Client: The target is a ParE-like toxin from a type II ParDE toxin-antitoxin system of Hyphomicrobiales: MEIVYLPSAVADLQWMRLYYSRVFPQGARRARQHLLATERLLADNPYAGEATGIADVREFPIRRTPFSIIYRVRSRRLEILRVWDQRGDPHKLGF

The starting antibody Fv is: VH: EVQLVESGGGLVQPGGSLRLSCAASGFFFDYYDMSWVRQAPGKGPEWVANIKADGDETHYVDSVKGRFTISRDNAKNSLYLQMNSLRAEDTAVYYCARLTQLFYIFLYWGQGTLVTVSS VL: DIQMTQSPSSLSASVGDRVTVTCRASEFISKYLNWYQQKPGKAPKVLIYAASRLYSGVPSRFSGSGSGTDFTLTISSLQPEDFATYYCQQARKLPYTFGQGTKLEIK

Predicted structure:
């Protein structure tokens, strides 16, 4: 299944990259590896993510990071809506 | 489909010990934090303990600290609760549960296993 | 620890009635509150999360409201299958705590 990052998730990736570059640079390589592994896992297992209660929206954690992939499944693609810091206020998800 | 199956409940005397197990299937177990939740007869559920996905951090309700130990074996997709120095007030149905990471919902529960602490 | 207090402890109502259950937190929890339904011999099932959001697949007769410390679950038109015990749960901080429950009986 094709992985597509929507504009909101692209902004979250920029935040995640900044977080690791300034706060925890020693973890940046492993965090990128875990993100890529998570993308491959979800591409092969699109329904592996946890139902959020929001219709069609699922959450899957990125291992050894405080971040999760928030996504939905479409017929030909998996749309990544957010790369979300789990410690953030979920009322700010925008949906 | 997510399945959680508890085992190891039974009748035990005060001061005794018991070990609960939970077999997990239908999800990537090593990606998720896991909890034990108990429910005494006629009462609301009570969160007991939590363990992080990689097993490196645990949390307990104060009434069980020093007596209960939560653990996991990610290779076996299994969650455990070692209960020592059991008291009558520990009598409850014990559930293996998975807490959602976004809104902290106890979304997935096993069928429960009964622990009775009685002389 | 955040104590959750539900009211009433039990109530009886007829099919078609509007039913209201309240939950009060001992400290500010914003909208971090979930509501569950539990039938005898079963684990609880989520109805409402984040105080007012209907969980996917839950009938629209269920609704939630409130923020801060005072919260309400409403069933707009009671059905026979709504006989159960209802629990609120705070999701603000560990330990996540539940109310003592409200038992709903159908006349």
């Amino acid at each position: 299944m094709e992985i597509v990052y929507l504009p909101s998730a692209v902004a979250d990736l920029q935040w995640m990259r900044l977080y690791y570059s300034r706060v925890f640079p020693q973890g940046a390589r492993r965090a990128r590896q875990h993100l890529l592994a998570t993308e491959r896992l979800l591409a092969d297992n699109p329904y592996a993510g946890e139902a959020t209660g929001i219709a069609d929206v699922r959450e899957f954690p990125i291992r050894r990071t405080p971040f999760s992939i928030i996504y939905r499944v479409r017929s030909r693609r998996l749309e990544i809506l957010r790369v979300w810091d789990q410690r953030g206020d979920p009322h700010k998800l925008g949906f | 489909e997510v399945q959680l199956v508890e085992s190891g409940g039974g009748l035990v005397q005060p001061g005794g010990s018991l070990r609960l197990s939970c077999a997990a299937s239908g999800f990537f177990f090593d990606y998720y934090d896991m909890s034990w939740v108990r429910q005494a007869p006629g009462k609301g559920p009570e969160w007991v303990a939590n363990i992080k996905a990689d097993g490196d951090e645990t949390h307990y309700v104060d009434s069980v600290k020093g007596r209960f130990t939560i653990s996991r074996d990610n290779a076996k997709n299994s969650l455990y609760l070692q209960m020592n120095s059991l008291r009558a007030e520990d009598t409850a149905v014990y559930y293996c549960a998975r807490l959602t990471q976004l809104f902290y919902i106890f979304l997935y529960w096993g069928q429960g296993t009964l622990v009775t602490v009685s002389s | 620890d955040i104590q959750m207090t539900q009211s009433p402890s039990s109530l009886s109502a007829s099919v078609g009635d509007r039913v209201t259950v309240t939950c009060r937190a001992s400290e500010f929890i914003s909208k971090y509150l979930n509501w569950y339904q539990q039938k005898p011999g079963k684990a609880p099932k989520v109805l409402i999360y984040a105080a007012s959001r209907l969980y996917s697949g839950v009938p629209s007769r269920f609704s939630g409201s409130g923020s801060g410390t005072d919260f309400t679950l409403t069933i707009s038109s009671l059905q026979p299958e709504d006989f159960a015990t209802y629990y609120c749960q705070q999701a603000r901080k560990l330990p996540y705590t539940f109310g003592q429950g409200t038992k709903l009986e159908i006349k």

Where do they meet?

Consultant: The site spans helix residues such as Leu41, strand residues Glu59 to Pro61, and loops around Glu50, Arg63 and Pro90. Antibody residues carry HC or LC, for heavy or light chain, and unlabelled residues are the target's. Numbering runs sequentially along each chain. All structures and binding effects here are computed from a model's assessment of the interface, not measured.

Client: The first round is HC D30E/L102I with LC Y55L. HC Asp30 forms a salt bridge with Arg63, HC Leu102 packs against Thr52, Ile70, Pro90 and Leu93, and LC Tyr55 rests on Gly53.

Consultant: Predicted affinity falls sharply, and the model cannot place the antibody reliably. Isoleucine branches nearer the backbone and may fit poorly, but any of these substitutions could be responsible.

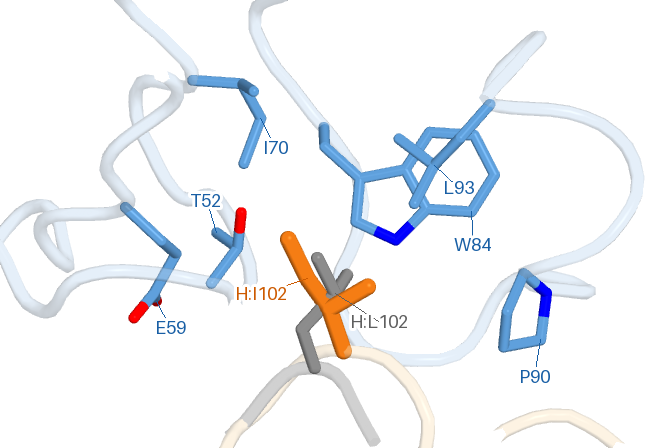
HC L102I near Thr52, Pro90 and Leu93, with the old side chain gray, the new one orange and target residues blue. Each close-up shows one of several predicted models, with close polar atoms joined by dashes; the description keeps to bonds found in a majority of the models.

Client: What about HC F28V/R98S/F103M? HC Phe28 lies against Leu41, Asn45, Ala48 and Phe60, HC Arg98 pairs with Glu50, and HC Phe103 touches Pro90.

Consultant: That is predicted to be highly deleterious, with no dependable binding mode. Losing both a broad aromatic face and a complementary charge is a plausible cause.

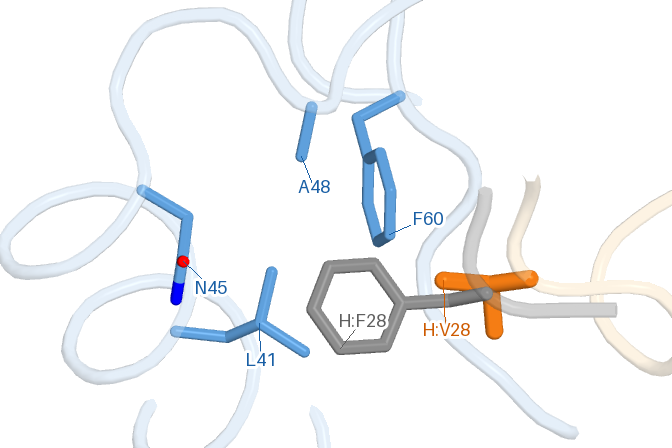
HC F28V beside Leu41, Asn45, Ala48 and Phe60.

Client: And LC K31N/Y55F, where the lysine contacts His91 and the tyrosine Gly53?

Consultant: The pair is predicted to be neutral, so the starting design stays. LC Asn31 adds a hydrogen bond to His91, and LC Phe55 still covers Gly53, suggesting the tyrosine hydroxyl contributes little here.

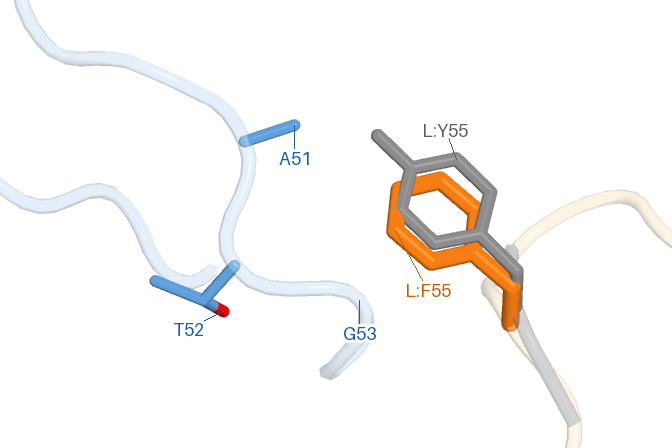
LC Y55F beside Ala51, Thr52 and Gly53.

Client: Next is HC D30N/Q101R with LC Y55R. HC Asp30 has its Arg63 salt bridge, HC Gln101 hydrogen-bonds to Gln86, and LC Tyr55 sits on Gly53.

Consultant: This is predicted to boost binding, and all three carry forward. HC Arg101 packs against Pro61 and hydrogen-bonds to Ser68, Gln86 and the backbone of Thr65 and Phe67. HC Asn30 only grazes Arg63, and LC Arg55 finds no stable partner. Arginine's long reach and hydrogen-bond donors make HC Arg101 the likeliest contributor, though it is not tested alone.

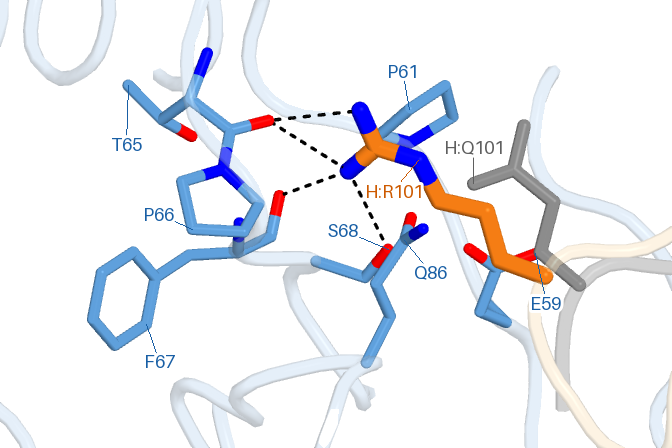
HC Q101R among Pro61, Thr65, Phe67, Ser68 and Gln86.

Client: From there, what of HC L107G with LC K31Y/Y32R? HC Leu107 touches Glu50, LC Lys31 touches His91, and LC Tyr32 hydrogen-bonds to Asp89 while packing on Pro90 and His91.

Consultant: Predicted affinity is essentially unchanged, and none is kept. LC Tyr31 hydrogen-bonds to Asp89 and His91, while LC Arg32 merely brushes that loop and HC Gly107 loses contact. One tyrosine may be standing in for the other.

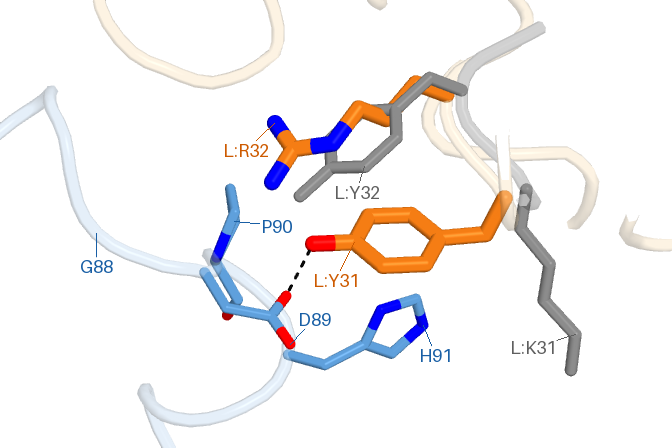
LC K31Y/Y32R along Gly88, Asp89, Pro90 and His91.

Client: How does HC F28L/R98I/F103H fare? The old residues contact the Leu41 and Phe60 patch, Glu50, and Pro90 with His91, respectively.

Consultant: It is far inferior by the score, and the complex has no trustworthy arrangement. Leucine stays hydrophobic but lacks a flat ring, and isoleucine cannot pair with Glu50; either could matter.

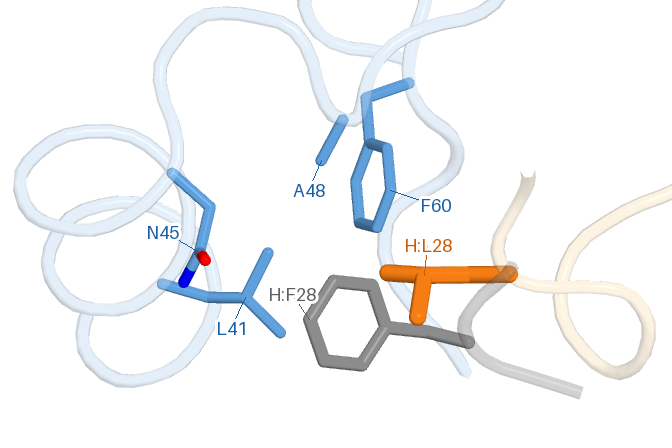
HC F28L facing Leu41, Asn45, Ala48 and Phe60.

Client: Consider HC F28W/D54T/L107Y. HC Phe28 covers that same patch, HC Asp54 forms a salt bridge with Arg64, and HC Leu107 contacts Glu50.

Consultant: These are predicted to diminish binding greatly, leaving the antibody's position uncertain. Larger rings may crowd the interface, and threonine gives up the negative charge facing Arg64.

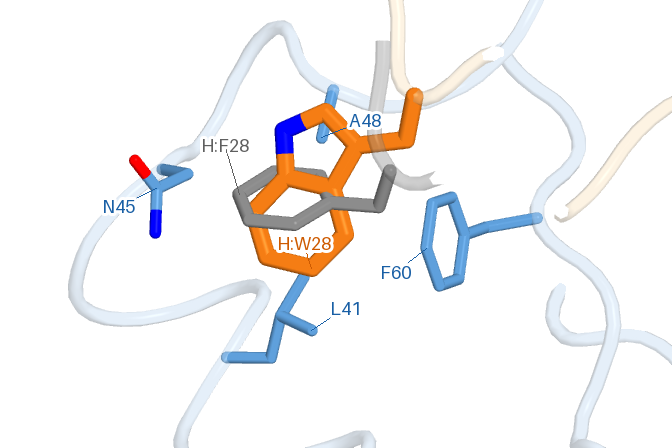
HC F28W with Leu41, Asn45, Ala48 and Phe60.

Client: And HC Y31V/L107I with LC R53N? HC Tyr31 packs against Leu41, Phe60, Pro61 and Arg63, HC Leu107 meets Glu50, and LC Arg53 skims His91.

Consultant: Predicted affinity drops steeply, and no convincing complex emerges. HC Tyr31 has the broadest contacts of these, and valine is probably too short to replace them.

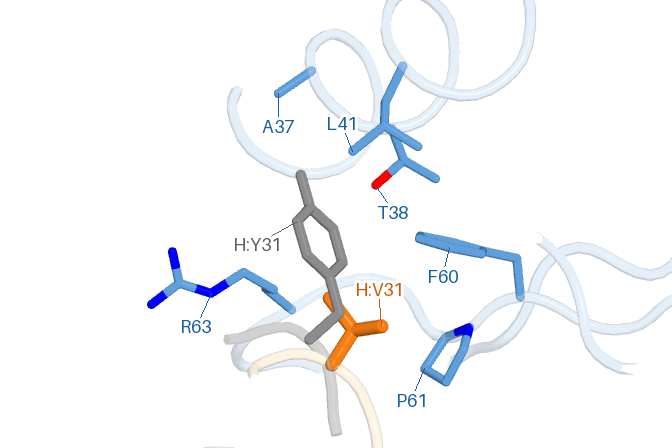
HC Y31V near Leu41, Phe60, Pro61 and Arg63.

Client: What about HC F103G/Y104N with LC K31Y? HC Phe103 packs on Pro90 and His91, HC Tyr104 hydrogen-bonds to the Gln86 backbone, and LC Lys31 contacts His91.

Consultant: The set is predicted to be beneficial and becomes the best design so far. HC Gly103 and HC Asn104 make only faint contact, while LC Tyr31 packs on His91. HC Arg101 trades its Ser68 and Gln86 hydrogen bonds for ones to Glu59 and Ile62, and the HC Leu102 backbone also bonds to Glu59. Shedding bulk may let this HC loop settle against the target's strand.

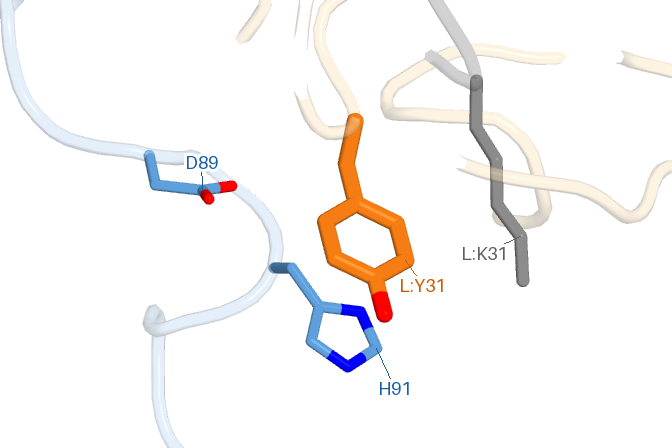
LC K31Y beside Asp89 and His91.

Client: Now HC Y32E with LC R55Y. HC Tyr32 lies on Phe60 and Pro61, and LC Arg55 has come to touch Thr52 and hydrogen-bond to the Ala51 backbone.

Consultant: Together they are predicted to be strongly deleterious. LC Tyr55 preserves those contacts, but HC Glu32 loses Phe60. A carboxylate likely suits that hydrophobic surface poorly, and the pair also makes the antibody more negative near Glu50.

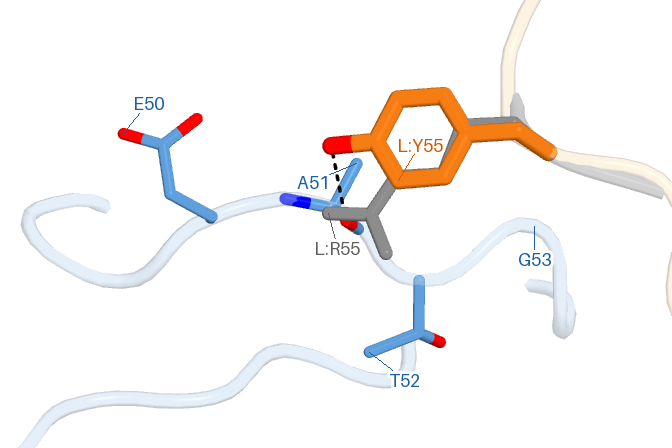
LC R55Y near Glu50, Ala51, Thr52 and Gly53.

Client: And HC L102F with LC Y49N? HC Leu102 packs against Trp84, Pro90 and Leu93, with its backbone bonded to Glu59; LC Tyr49 hydrogen-bonds to the Thr52 backbone.

Consultant: Predicted affinity falls. HC Phe102 touches more of the target, adding Thr52 and Ile54, but both it and HC Arg101 lose their backbone hydrogen bonds to Glu59. LC Asn49 hardly reaches Thr52. The bigger ring may displace the loop, so extra packing need not help.

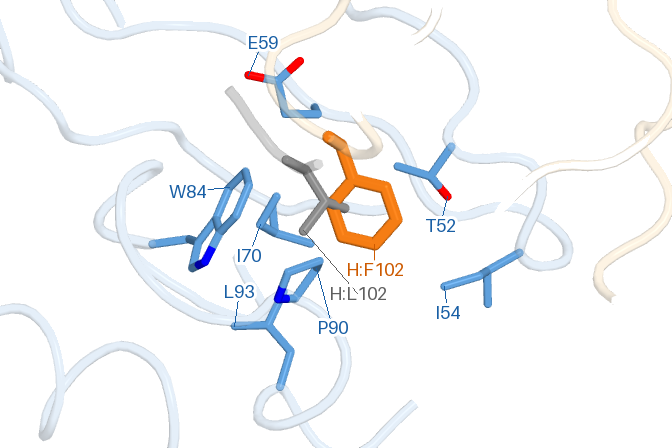
HC L102F among Thr52, Ile54, Glu59, Trp84, Pro90 and Leu93.

Client: The next round is HC Y31F with LC Y31K/Y96T. HC Tyr31 contacts Leu41, Phe60 and Arg63, LC Tyr31 contacts His91, and LC Tyr96 grazes Gln86.

Consultant: By the score, it is markedly inferior. HC Phe31 and LC Lys31 keep the same partners, and LC Thr96 has none. Elsewhere, hydrogen bonds to Gly88 and Asp89 disappear, as does HC Tyr32's contact with Phe60. The substituted residues' own contacts do not explain so large a drop.

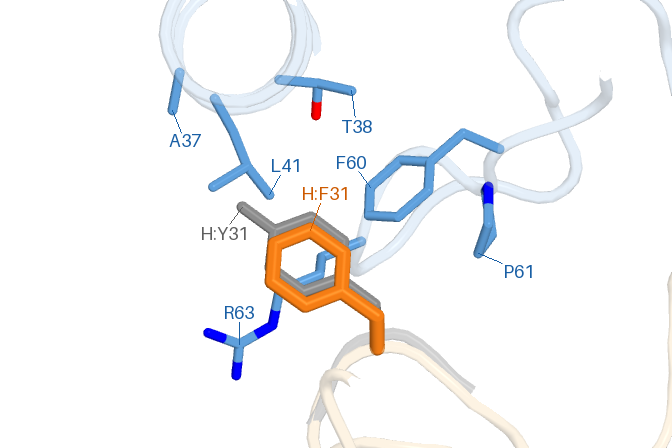
HC Y31F beside Leu41, Phe60, Pro61 and Arg63.

Client: What of HC F28P/N30D with LC Y31S? HC Phe28 spans Leu41, Asn45, Ala48 and Phe60, HC Asn30 brushes Arg63, and LC Tyr31 rests on His91.

Consultant: This is predicted to diminish binding. HC Asp30 restores the Arg63 salt bridge and LC Ser31 hydrogen-bonds to His91, but HC Pro28 retains only Phe60. HC Tyr31 also loses Leu41, and HC Tyr32 loses Phe60. The polar gains apparently cannot repay the lost aromatic packing.

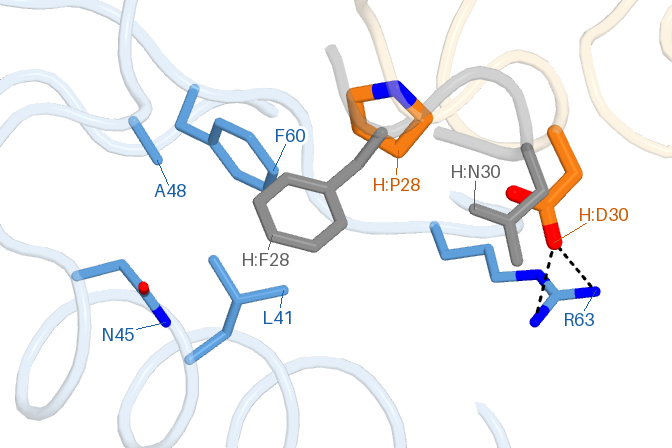
HC F28P/N30D near Leu41, Phe60 and Arg63.

Client: And HC L107G with LC Y32W? HC Leu107 packs on Glu50, while LC Tyr32 hydrogen-bonds to the backbone from Arg87 to Asp89 and touches Pro90.

Consultant: Predicted affinity rises, and both join the best design so far. LC Trp32 gives up those hydrogen bonds and packs against Arg87, a favorable partner for an aromatic ring. HC Gly107 scarcely meets Glu50, but HC Thr100 now hydrogen-bonds to it, perhaps using the freed space. HC L107G also appeared in a neutral round, so its own share is unclear.

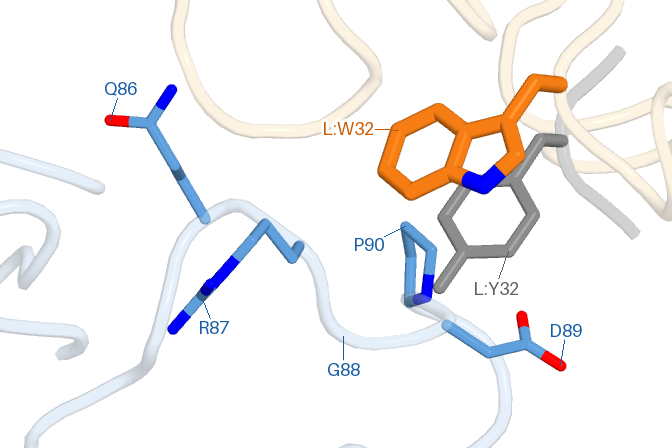
LC Y32W beside Arg87, Gly88, Asp89 and Pro90.

Client: How about HC R98Q with LC R53N? HC Arg98 pairs with Glu50; LC Arg53 now packs on Ile54 and His91 and hydrogen-bonds to the backbone of Pro90 and Phe95.

Consultant: The pair is predicted to be deleterious. HC Gln98 loses the salt bridge, and LC Asn53 manages just a hydrogen bond to His91. The shorter, neutral amides probably lack the charge and reach these sites favor.

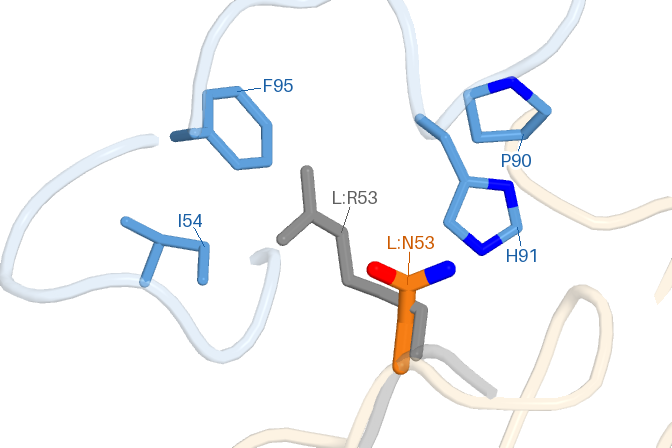
LC R53N near Ile54, Pro90, His91 and Phe95.

Client: Take LC Y31N/W32R/R55F. LC Tyr31 lies on Asp89 and Pro90, LC Trp32 on Arg87, and LC Arg55 now forms a salt bridge with Glu50 and bonds to the Ala51 backbone.

Consultant: That design is inferior by the score. LC Asn31 hydrogen-bonds to Asp89 and LC Arg32 to the backbone of Arg87 and Gly88, while LC Phe55 simply packs on Glu50. The new hydrogen bonds seem a poor exchange for ring packing and a salt bridge.

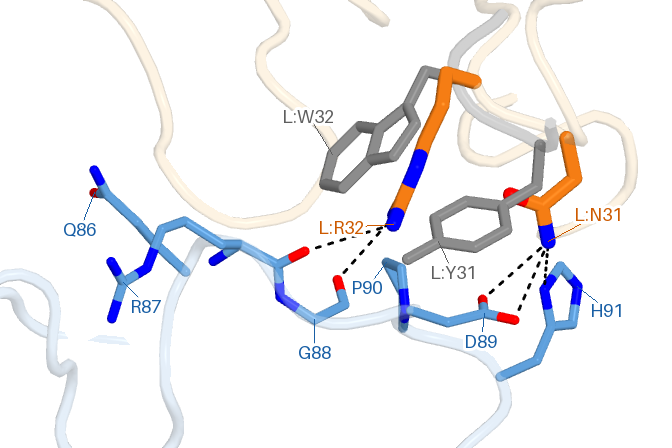
LC W32R/Y31N along Arg87, Gly88, Asp89 and Pro90.

Client: And HC G103F with LC R55Y/R92K? HC Gly103 grazes Pro90, LC Arg55 holds Glu50 and Ala51, and LC Arg92 has no consistent target contact.

Consultant: Predicted affinity falls a long way. HC Phe103 packs on Pro90, but HC Leu102 loses Leu93 and its hydrogen bond to Glu59. LC Tyr55 offers Glu50 only a hydrogen bond, and LC Lys92 remains unengaged. Loop crowding and lost charge may both contribute.

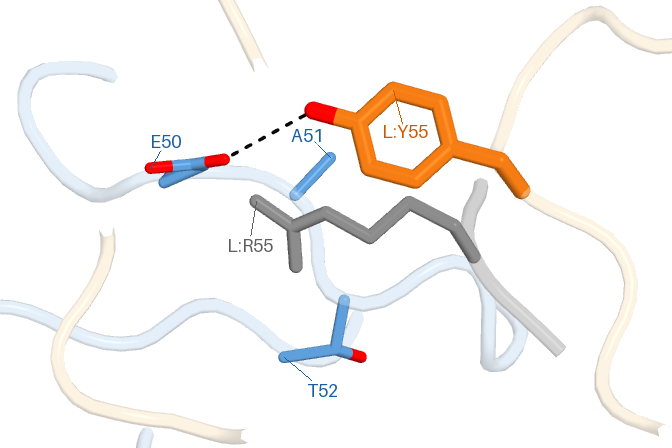
LC R55Y beside Glu50, Ala51 and Thr52.

Client: What about HC N30Q/G103F with LC R55M? HC Asn30 skims Arg63, HC Gly103 skims Pro90, and LC Arg55 engages Glu50 and Ala51.

Consultant: These are predicted to diminish binding severely. HC Gln30 changes little, and LC Met55 only brushes Gly53. HC Phe103 reaches Pro90 and Leu93, yet HC Leu102 again loses its Glu59 hydrogen bond. As in the previous round, the ring's return cannot be separated from the arginine's removal.

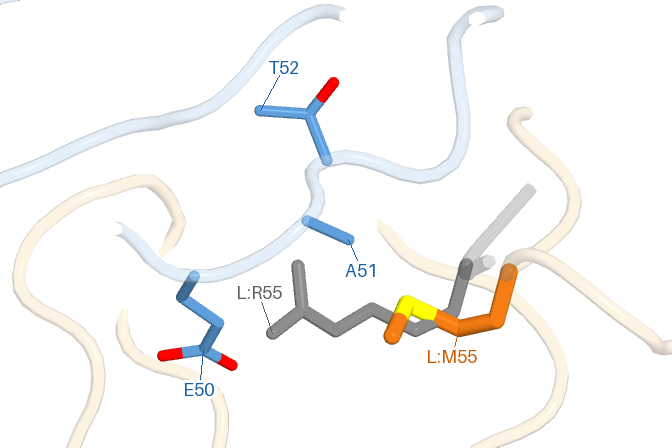
LC R55M near Glu50, Ala51 and Thr52.

Client: Which design is best overall?

Consultant: The one carrying HC D30N/Q101R/F103G/Y104N/L107G and LC K31Y/Y32W/Y55R. It is far superior to the start by the score, with a confidently modelled interface: VH: EVQLVESGGGLVQPGGSLRLSCAASGFFFNYYDMSWVRQAPGKGPEWVANIKADGDETHYVDSVKGRFTISRDNAKNSLYLQMNSLRAEDTAVYYCARLTRLGNIFGYWGQGTLVTVSS VL: DIQMTQSPSSLSASVGDRVTVTCRASEFISYWLNWYQQKPGKAPKVLIYAASRLRSGVPSRFSGSGSGTDFTLTISSLQPEDFATYYCQQARKLPYTFGQGTKLEIK

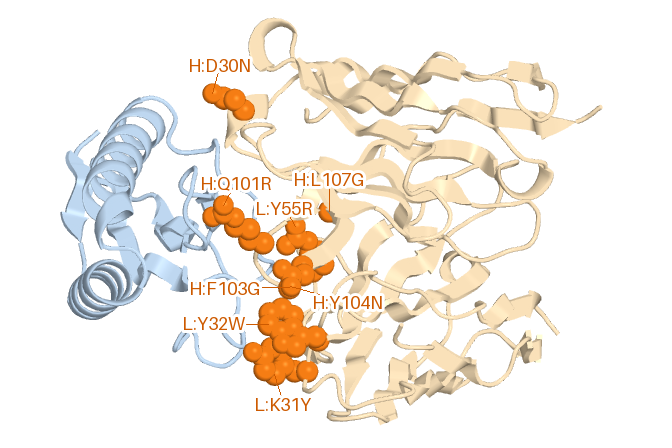
The whole final complex, with the target pale blue, the binder pale orange and side chains that differ from the start as orange spheres.

Client: So what does this target want from a binder?

Consultant: The predictions favor aromatic cover over Leu41, Phe60 and Pro61 from HC Phe28, HC Tyr31 and HC Tyr32. They favor complementary charges: HC Arg98 and LC Arg55 at Glu50, and HC Asp54 at Arg63 and Arg64. HC Arg101 supplies long-reaching donors for the backbone from Ile62 to Phe67, while HC Leu102 fits against Pro90 and Leu93, with glycine at HC 103 and HC 107 perhaps making room. Around the target's C-terminal loop, they favor LC Tyr31 and LC Trp32 for packing and LC Arg53 for backbone hydrogen bonds.

They disfavor replacing those HC aromatics, removing the positive charges facing Glu50, reshaping HC Leu102 or restoring a ring at HC 103. Since the substitutions always come in groups, each preference remains an inference.